# Substitutions in a minibinder against a HicB-like antitoxin

A tryptophan projects from a helix of the target, at a site that also takes in neighbouring strands and a threonine-rich loop. The target was a HicB-like antitoxin domain-containing protein from a Bacillota toxin-antitoxin system, possibly represented by a single domain, and the binder was a helical miniprotein of 64 residues.

Target sequence: MIKAYPIVLTPTQTGYVVTVPDLDINTQGKDIAEAIYMARDAIGLWGITEQDDGRKIPEPSSIEPKHESNELVTWVDIDFDKYRKANDMTTMRINVSVPKYLKVLGDEAGVNFSQELQERLKEKLIQN

Starting binder sequence: SAAEEFELRQEVVTHIAGNPETTDEQKLDQVRKHVALNQARGLMTREQADILLAEARRQIAAQH

Backbone model:
Amino acid sequence: MIKAYPIVLTPTQTGYVVTVPDLDINTQGKDIAEAIYMARDAIGLWGITEQDDGRKIPEPSSIEPKHESNELVTWVDIDFDKYRKANDMTTMRINVSVPKYLKVLGDEAGVNFSQELQERLKEKLIQN
Amino acid sequence: SAAEEFELRQEVVTHIAGNPETTDEQKLDQVRKHVALNQARGLMTREQADILLAEARRQIAAQH
């Protein structure tokens, strides 16, 4: 089933800041088209990640969010099932060993170890 | 340009920190979400995320 989330576009010097009030996430775009595209992708990715962590995705509000006179509101469609199939970002659990001093330092610094590993693997295996 | 793209992501931090209806902790949590999503999407390096988190803390502190 397709859902529609309201988004608020706030103009800035370089483009638009996007707020998705129902999800408390933000993204951005250099113009309205990019802002809408980036919002759909951010909603999709955040939503399937929350589901994978065992949490429910908040339902979209049925009312227009409050906004300032210089802000724009629109609705962005998302099909989370289709997004998941097209963007199979399924995380597999693997067991790894990390030296204790790095685990302690990483925890103190708020490091997301899974994310660090993914970024490093993408750099090594996927050329940008 | 890459500089313009990073500037726009910095403007998101300014927008989050400038919300008068949120606490300091709420602002930081929202910036953490912003950088985490950009990193997961392949749009931000860890170094860039660290820069934006430091900027968020600086902007929040300047309000007191």

All structures and binding outcomes described here were computed, and none was measured experimentally. Each candidate was made from the best design at that point, called the parent, and compared with it.

## Helix 2 and the strand-facing side of helix 1

Candidate 1 changed binder glutamine 39 to methionine, at a helix 2 position with no persistent target contact. The substitution was predicted to be neutral and was not kept. Met39 likewise found no partner. Contacts appeared elsewhere, including a hydrogen bond from binder His34 to the backbone of target Asn26, but brought no evident advantage.

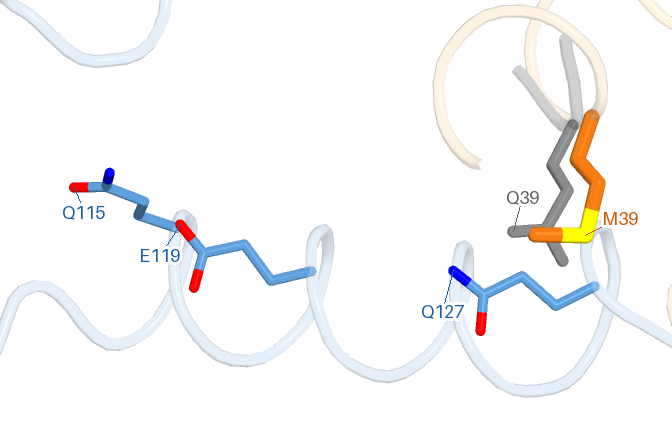
Glutamine 39 (gray) to methionine (orange), with target Gln115, Glu119 and Gln127 in blue. Only one of the repeated predictions is pictured each time, with dashes for its possible hydrogen bonds; only those that persist from model to model count as bonds in the text.

In candidate 2, the substitution was valine 12 to histidine in helix 1, where the valine lay against target Val17 and Asn26. Predicted affinity decreased sharply, and the parent was retained. The complex could not be modelled with confidence, so the contacts of His12 were unknown. A larger, polar ring probably fitted poorly where a compact hydrophobic side chain had met the strands.

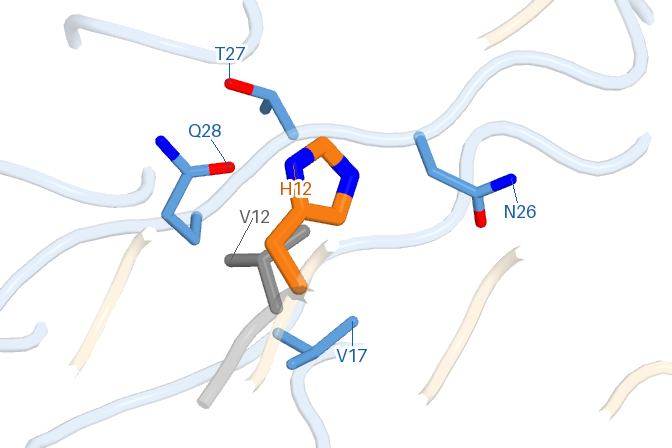
Valine 12 to histidine, with target Val17, Asn26, Thr27 and Gln28.

Candidate 3 converted arginine 9 to leucine, a turn earlier in the helix, where the arginine rested on target Gln28. Predicted affinity increased, and this design became the parent. Leu9 kept the Gln28 contact, and binder Leu43 now met target Met38. Leucine may have supplied the same packing without the cost of confining a long, charged side chain.

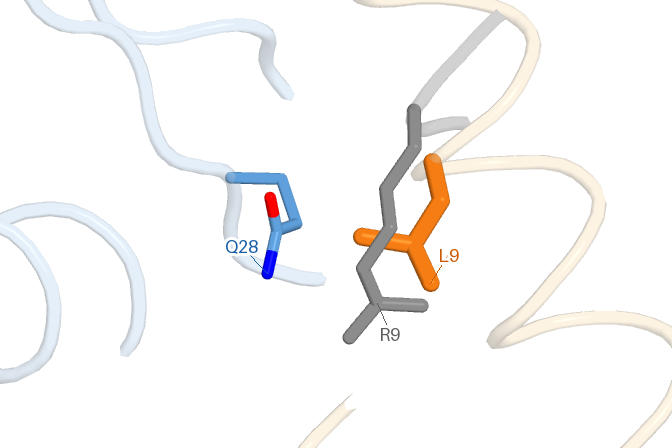
Arginine 9 to leucine, with target Gln28.

## Charged and polar contacts

Candidate 4 changed arginine 41 to valine in helix 2. The arginine had formed a salt bridge with target Asp41, hydrogen-bonded to Thr27 and the Met38 backbone, and lain along Ala42 and Leu45. The change was predicted to be deleterious and was discarded. Val41 only grazed target Asp41 and Leu45, presumably lacking the reach and charge to replace that network.

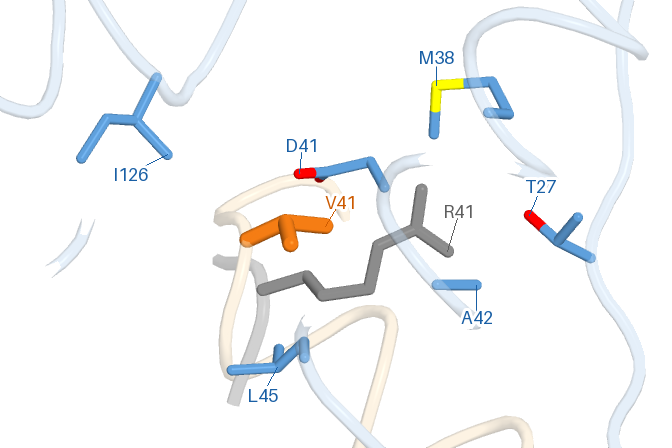
Arginine 41 to valine, with target Thr27, Met38, Asp41, Ala42 and Leu45.

Glutamate 21 to aspartate, in candidate 5, shortened a binder loop residue that formed a salt bridge with target Lys66. Predicted affinity was essentially unchanged, and the parent stood. Asp21 made no lasting contact, suggesting that this peripheral ion pair contributed little, as is common for charges exposed to water.

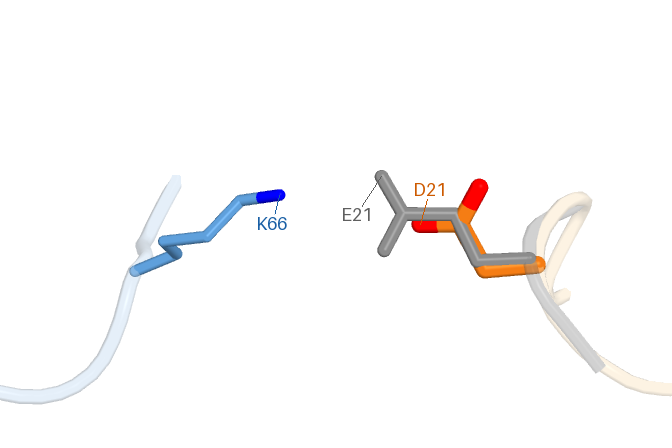
Glutamate 21 to aspartate, with target Lys66.

Candidate 6 carried glutamate 11 to glutamine in helix 1, where the glutamate touched and hydrogen-bonded to target Thr12 and Thr14. This was predicted to be neutral and was not adopted. Gln11 preserved the hydrogen bonds, although its packing on Thr14 lapsed, as did that of binder Leu8 on target Gly29. Threonine hydroxyls can pair with an amide or a carboxylate, so the charge appeared dispensable.

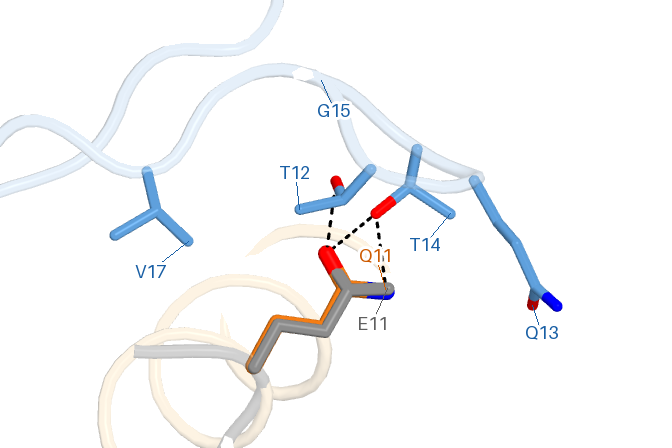
Glutamate 11 to glutamine, with target Thr12, Gln13 and Thr14.

In candidate 7, glutamine 30 to methionine replaced a helix 2 residue hydrogen-bonded to target Asn26. Predicted affinity stayed about level, and the glutamine was kept. Met30 merely brushed target Asp24 and Asn26. The lost hydrogen bond may have been worth little more than the bonds to water that it displaced.

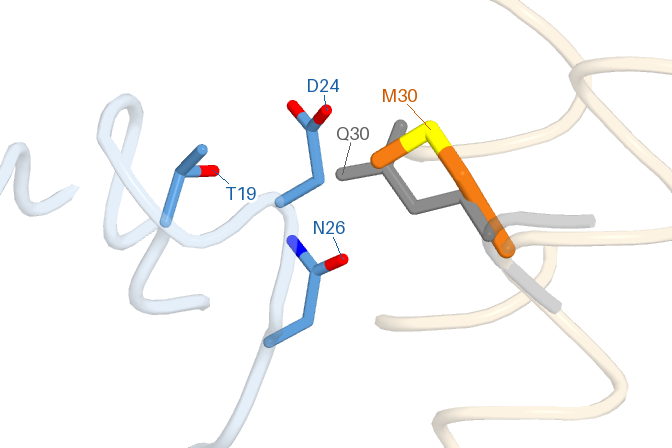
Glutamine 30 to methionine, with target Thr19, Asp24 and Asn26.

## The target's threonine loop and the flank of binder helix 2

Candidate 8 changed glutamate 7 to alanine, at a helix 1 position that leaned on target Thr14. The prediction was neutral, leaving the parent in place. Ala7 scarcely reached Thr14, implying that the longer side chain had added little at this edge.

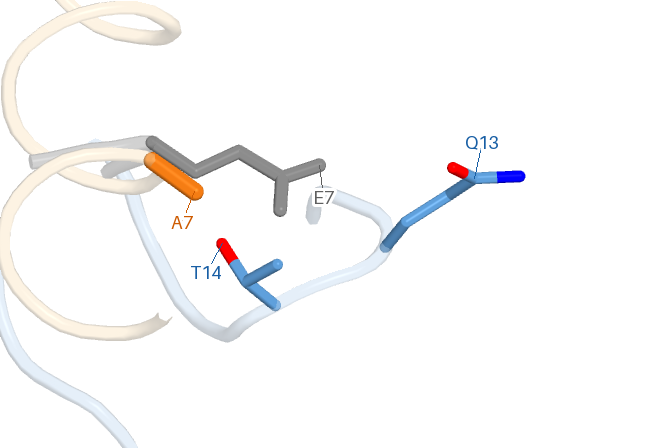
Glutamate 7 to alanine, with target Gln13 and Thr14.

Candidate 9 converted the adjacent leucine 8 to threonine. The leucine had nestled among target Thr14, Gly15, Gln28, Gly29 and Lys30. Predicted affinity decreased, and the substitution was dropped. Thr8 retained only Gln28, while binder Leu9 lost target Gln28 and binder Leu43 lost target Met38. Glycines leave room for a partner's side chain to approach the backbone, and the shorter, more polar threonine probably filled that room poorly.

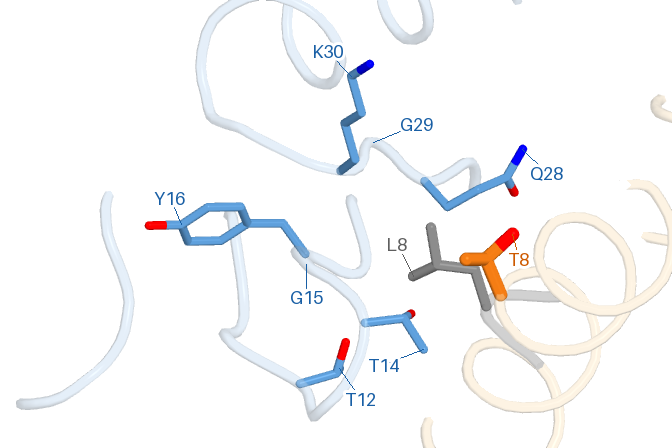
Leucine 8 to threonine, with target Thr14, Gly15, Gln28, Gly29 and Lys30.

Candidate 10 combined lysine 33 to serine, leucine 43 to phenylalanine and arginine 46 to tyrosine. Lys33, in helix 2, had hydrogen-bonded to the backbone of target Leu23 and lain against Trp46. Binder Leu43, in a loop, had touched target Met38, whereas Arg46 in helix 3 had no stable partner. The combination was predicted to be neutral and was not retained. Phe43 still met Met38, but Ser33 and Tyr46 did not engage the target. Binder Arg41 gained packing on Met38, and binder Gln30 lost its bond to target Asn26. The individual effects may have been small or may have cancelled.

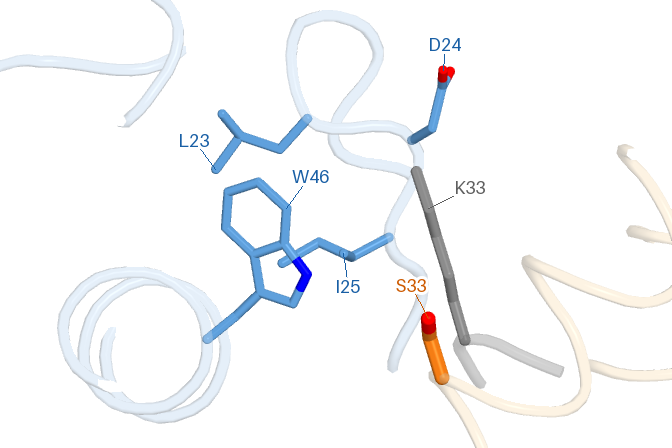
Lysine 33 to serine, with target Leu23, Asp24, Ile25 and Trp46.

Alanine 36 to glutamine, in candidate 11, lengthened a helix 2 residue that had no consistent target contact. Predicted affinity hardly moved, and the alanine stayed. Gln36 also made no sustained contact and probably remained in solvent.

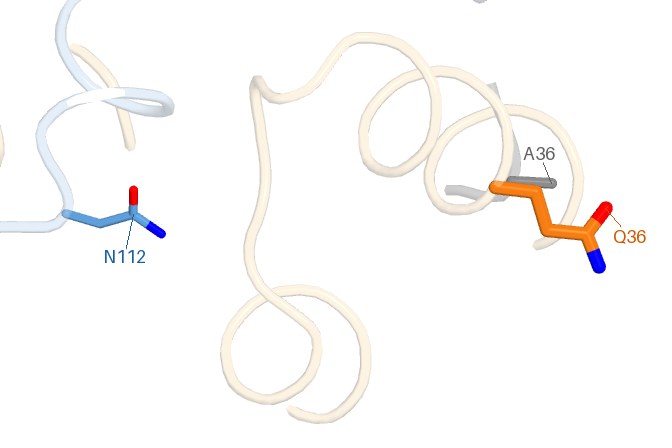
Alanine 36 to glutamine, with target Asn112.

Candidate 12 changed glutamine 30 to lysine, again replacing the hydrogen-bond partner of target Asn26. It was predicted to be neutral and was set aside. Lys30 formed a salt bridge with target Asp24 instead. Together with the methionine result, this suggested a tolerant position where neither polar interaction offered much net gain.

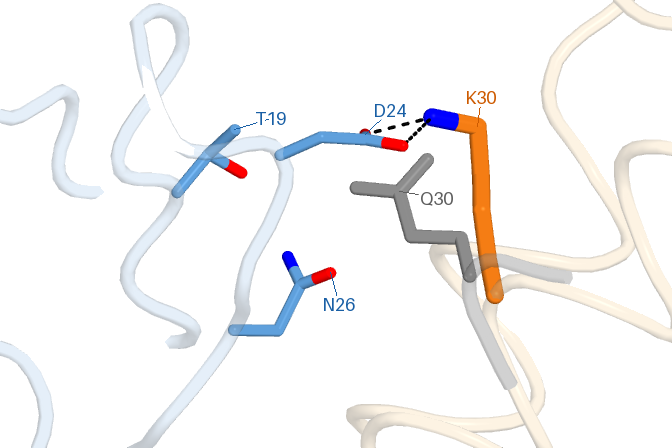
Glutamine 30 to lysine, with target Thr19, Asp24 and Asn26.

Candidate 13 brought together glutamate 7 to arginine, alanine 40 to leucine and leucine 53 to methionine. Glu7 had rested on target Thr14, Ala40 in helix 2 had just reached target Leu45, and Leu53 in helix 3 had no regular target contact. The set was predicted to be beneficial, and all three substitutions entered the parent. Arg7 only skimmed Thr14, Leu40 lightly touched target Leu45 and Thr49, and Met53 remained unengaged. These sparse contacts did not explain the gain, which could not be assigned to any one substitution.

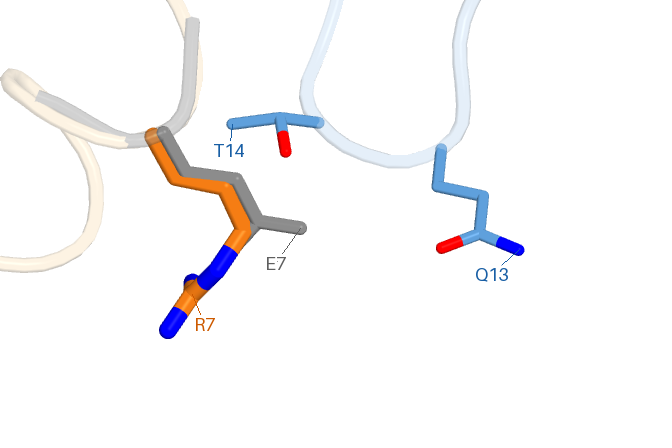
Glutamate 7 to arginine, with target Gln13 and Thr14.

Candidate 14 comprised glutamate 4 to asparagine, leucine 8 to threonine and threonine 45 to asparagine. In helix 1, Glu4 had grazed target Thr14 and Leu8 had occupied the patch around target Gly15 and Gly29; binder Thr45, in a loop, had no steady partner. Predicted affinity decreased, so the parent was kept. Asn4 lost contact, and Asn45 lightly touched target Asn128. Thr8 hydrogen-bonded to target Thr14 but packed only on Gln28. Given candidate 9, the loss of leucine was the likeliest cause, and added packing by binder Arg7 and Arg41 evidently did not compensate.

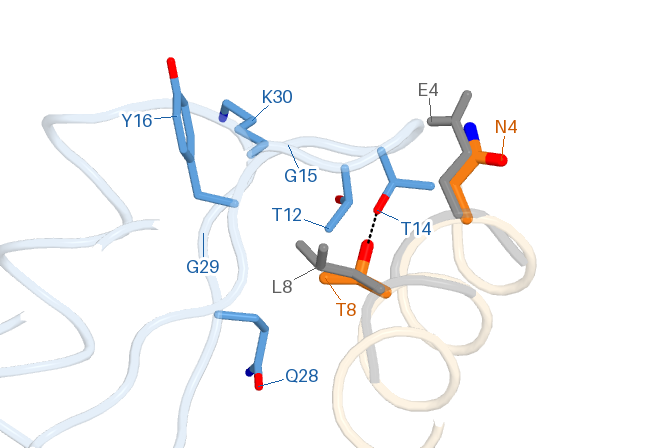
Leucine 8 to threonine and glutamate 4 to asparagine, with target Thr14, Gly15, Gln28 and Gly29.

## The target's helical face and loop edge

Candidate 15 changed leucine 37 to phenylalanine in helix 2, where the leucine sat against target Ala42, Leu45 and Trp46. Predicted affinity increased, making this the new parent. Phe37 spanned target Met38, Asp41, Ala42 and Leu45, while binder Ala36 picked up Trp46. Binder Arg7 and Gln30 gained packing on target Thr14 and Asp24, respectively. Target Asn26 lost its contacts with binder Val12 and Gln30, and target Thr27 its hydrogen bond to binder Arg41. The broader ring probably covered the helix well enough to outweigh those losses.

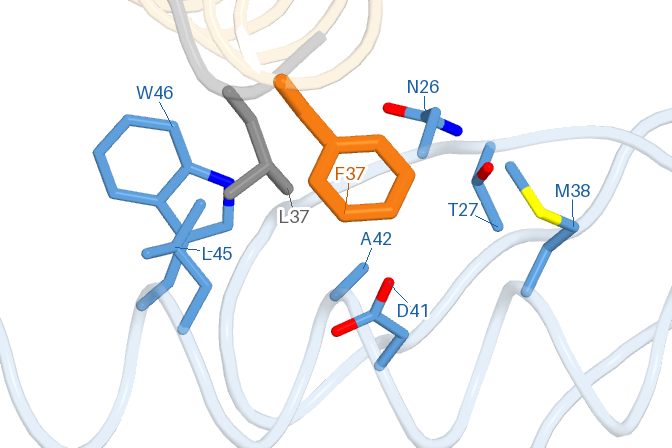
Leucine 37 to phenylalanine, with target Met38, Asp41, Ala42, Leu45 and Trp46.

In candidate 16, glutamate 11 to tyrosine replaced the residue hydrogen-bonded to target Thr12 and Thr14. The substitution was predicted to be neutral and was not carried forward. Tyr11 lay against these threonines without hydrogen-bonding to them. Binder Glu4 gained packing on Thr14, and binder Gln30 regained its bond to target Asn26. The new contacts may have roughly balanced those lost.

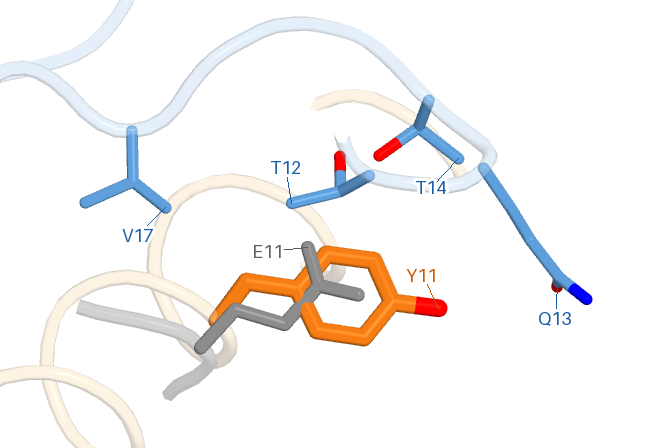
Glutamate 11 to tyrosine, with target Thr12, Gln13, Thr14 and Val17.

## The interface as a whole

The best design overall was candidate 15, with a large increase in predicted affinity over the start. It carried glutamate 7 to arginine, arginine 9 to leucine, leucine 37 to phenylalanine, alanine 40 to leucine and leucine 53 to methionine.

Final binder sequence: SAAEEFRLLQEVVTHIAGNPETTDEQKLDQVRKHVAFNQLRGLMTREQADILMAEARRQIAAQH

Its interface was modelled with confidence. Binder His15 lay on target Thr10 and Val17 and hydrogen-bonded to Thr19, binder Ile16 met target Asn26, and binder Asn38 bonded to target Gln28; none of these positions had been varied. Binder Arg41 kept its salt bridge and also hydrogen-bonded to target Tyr83.

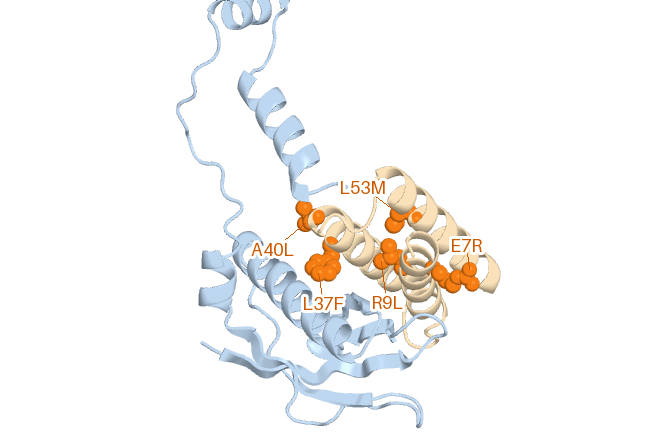
The final complex, with the target pale blue, the binder pale orange and side chains that differ from the start as orange spheres.

Along binder helix 1, the predictions favored aliphatic side chains of matching size: leucine at position 8 over target Gly15 and Gly29, leucine at 9 against Gln28, and a compact valine at 12 against Val17. Along helix 2, they favored phenylalanine at 37 across the target helix and a long, positively charged arginine at 41 reaching target Asp41. Binder Arg7, Leu40 and Met53 were supported only as a group.

Binder positions 11, 21, 30, 36 and 39 tolerated the replacements tried, without predicted benefit. The changes to avoid, according to the predictions, were a short polar residue at position 8, a bulky polar ring at 12 and a short uncharged side chain at 41.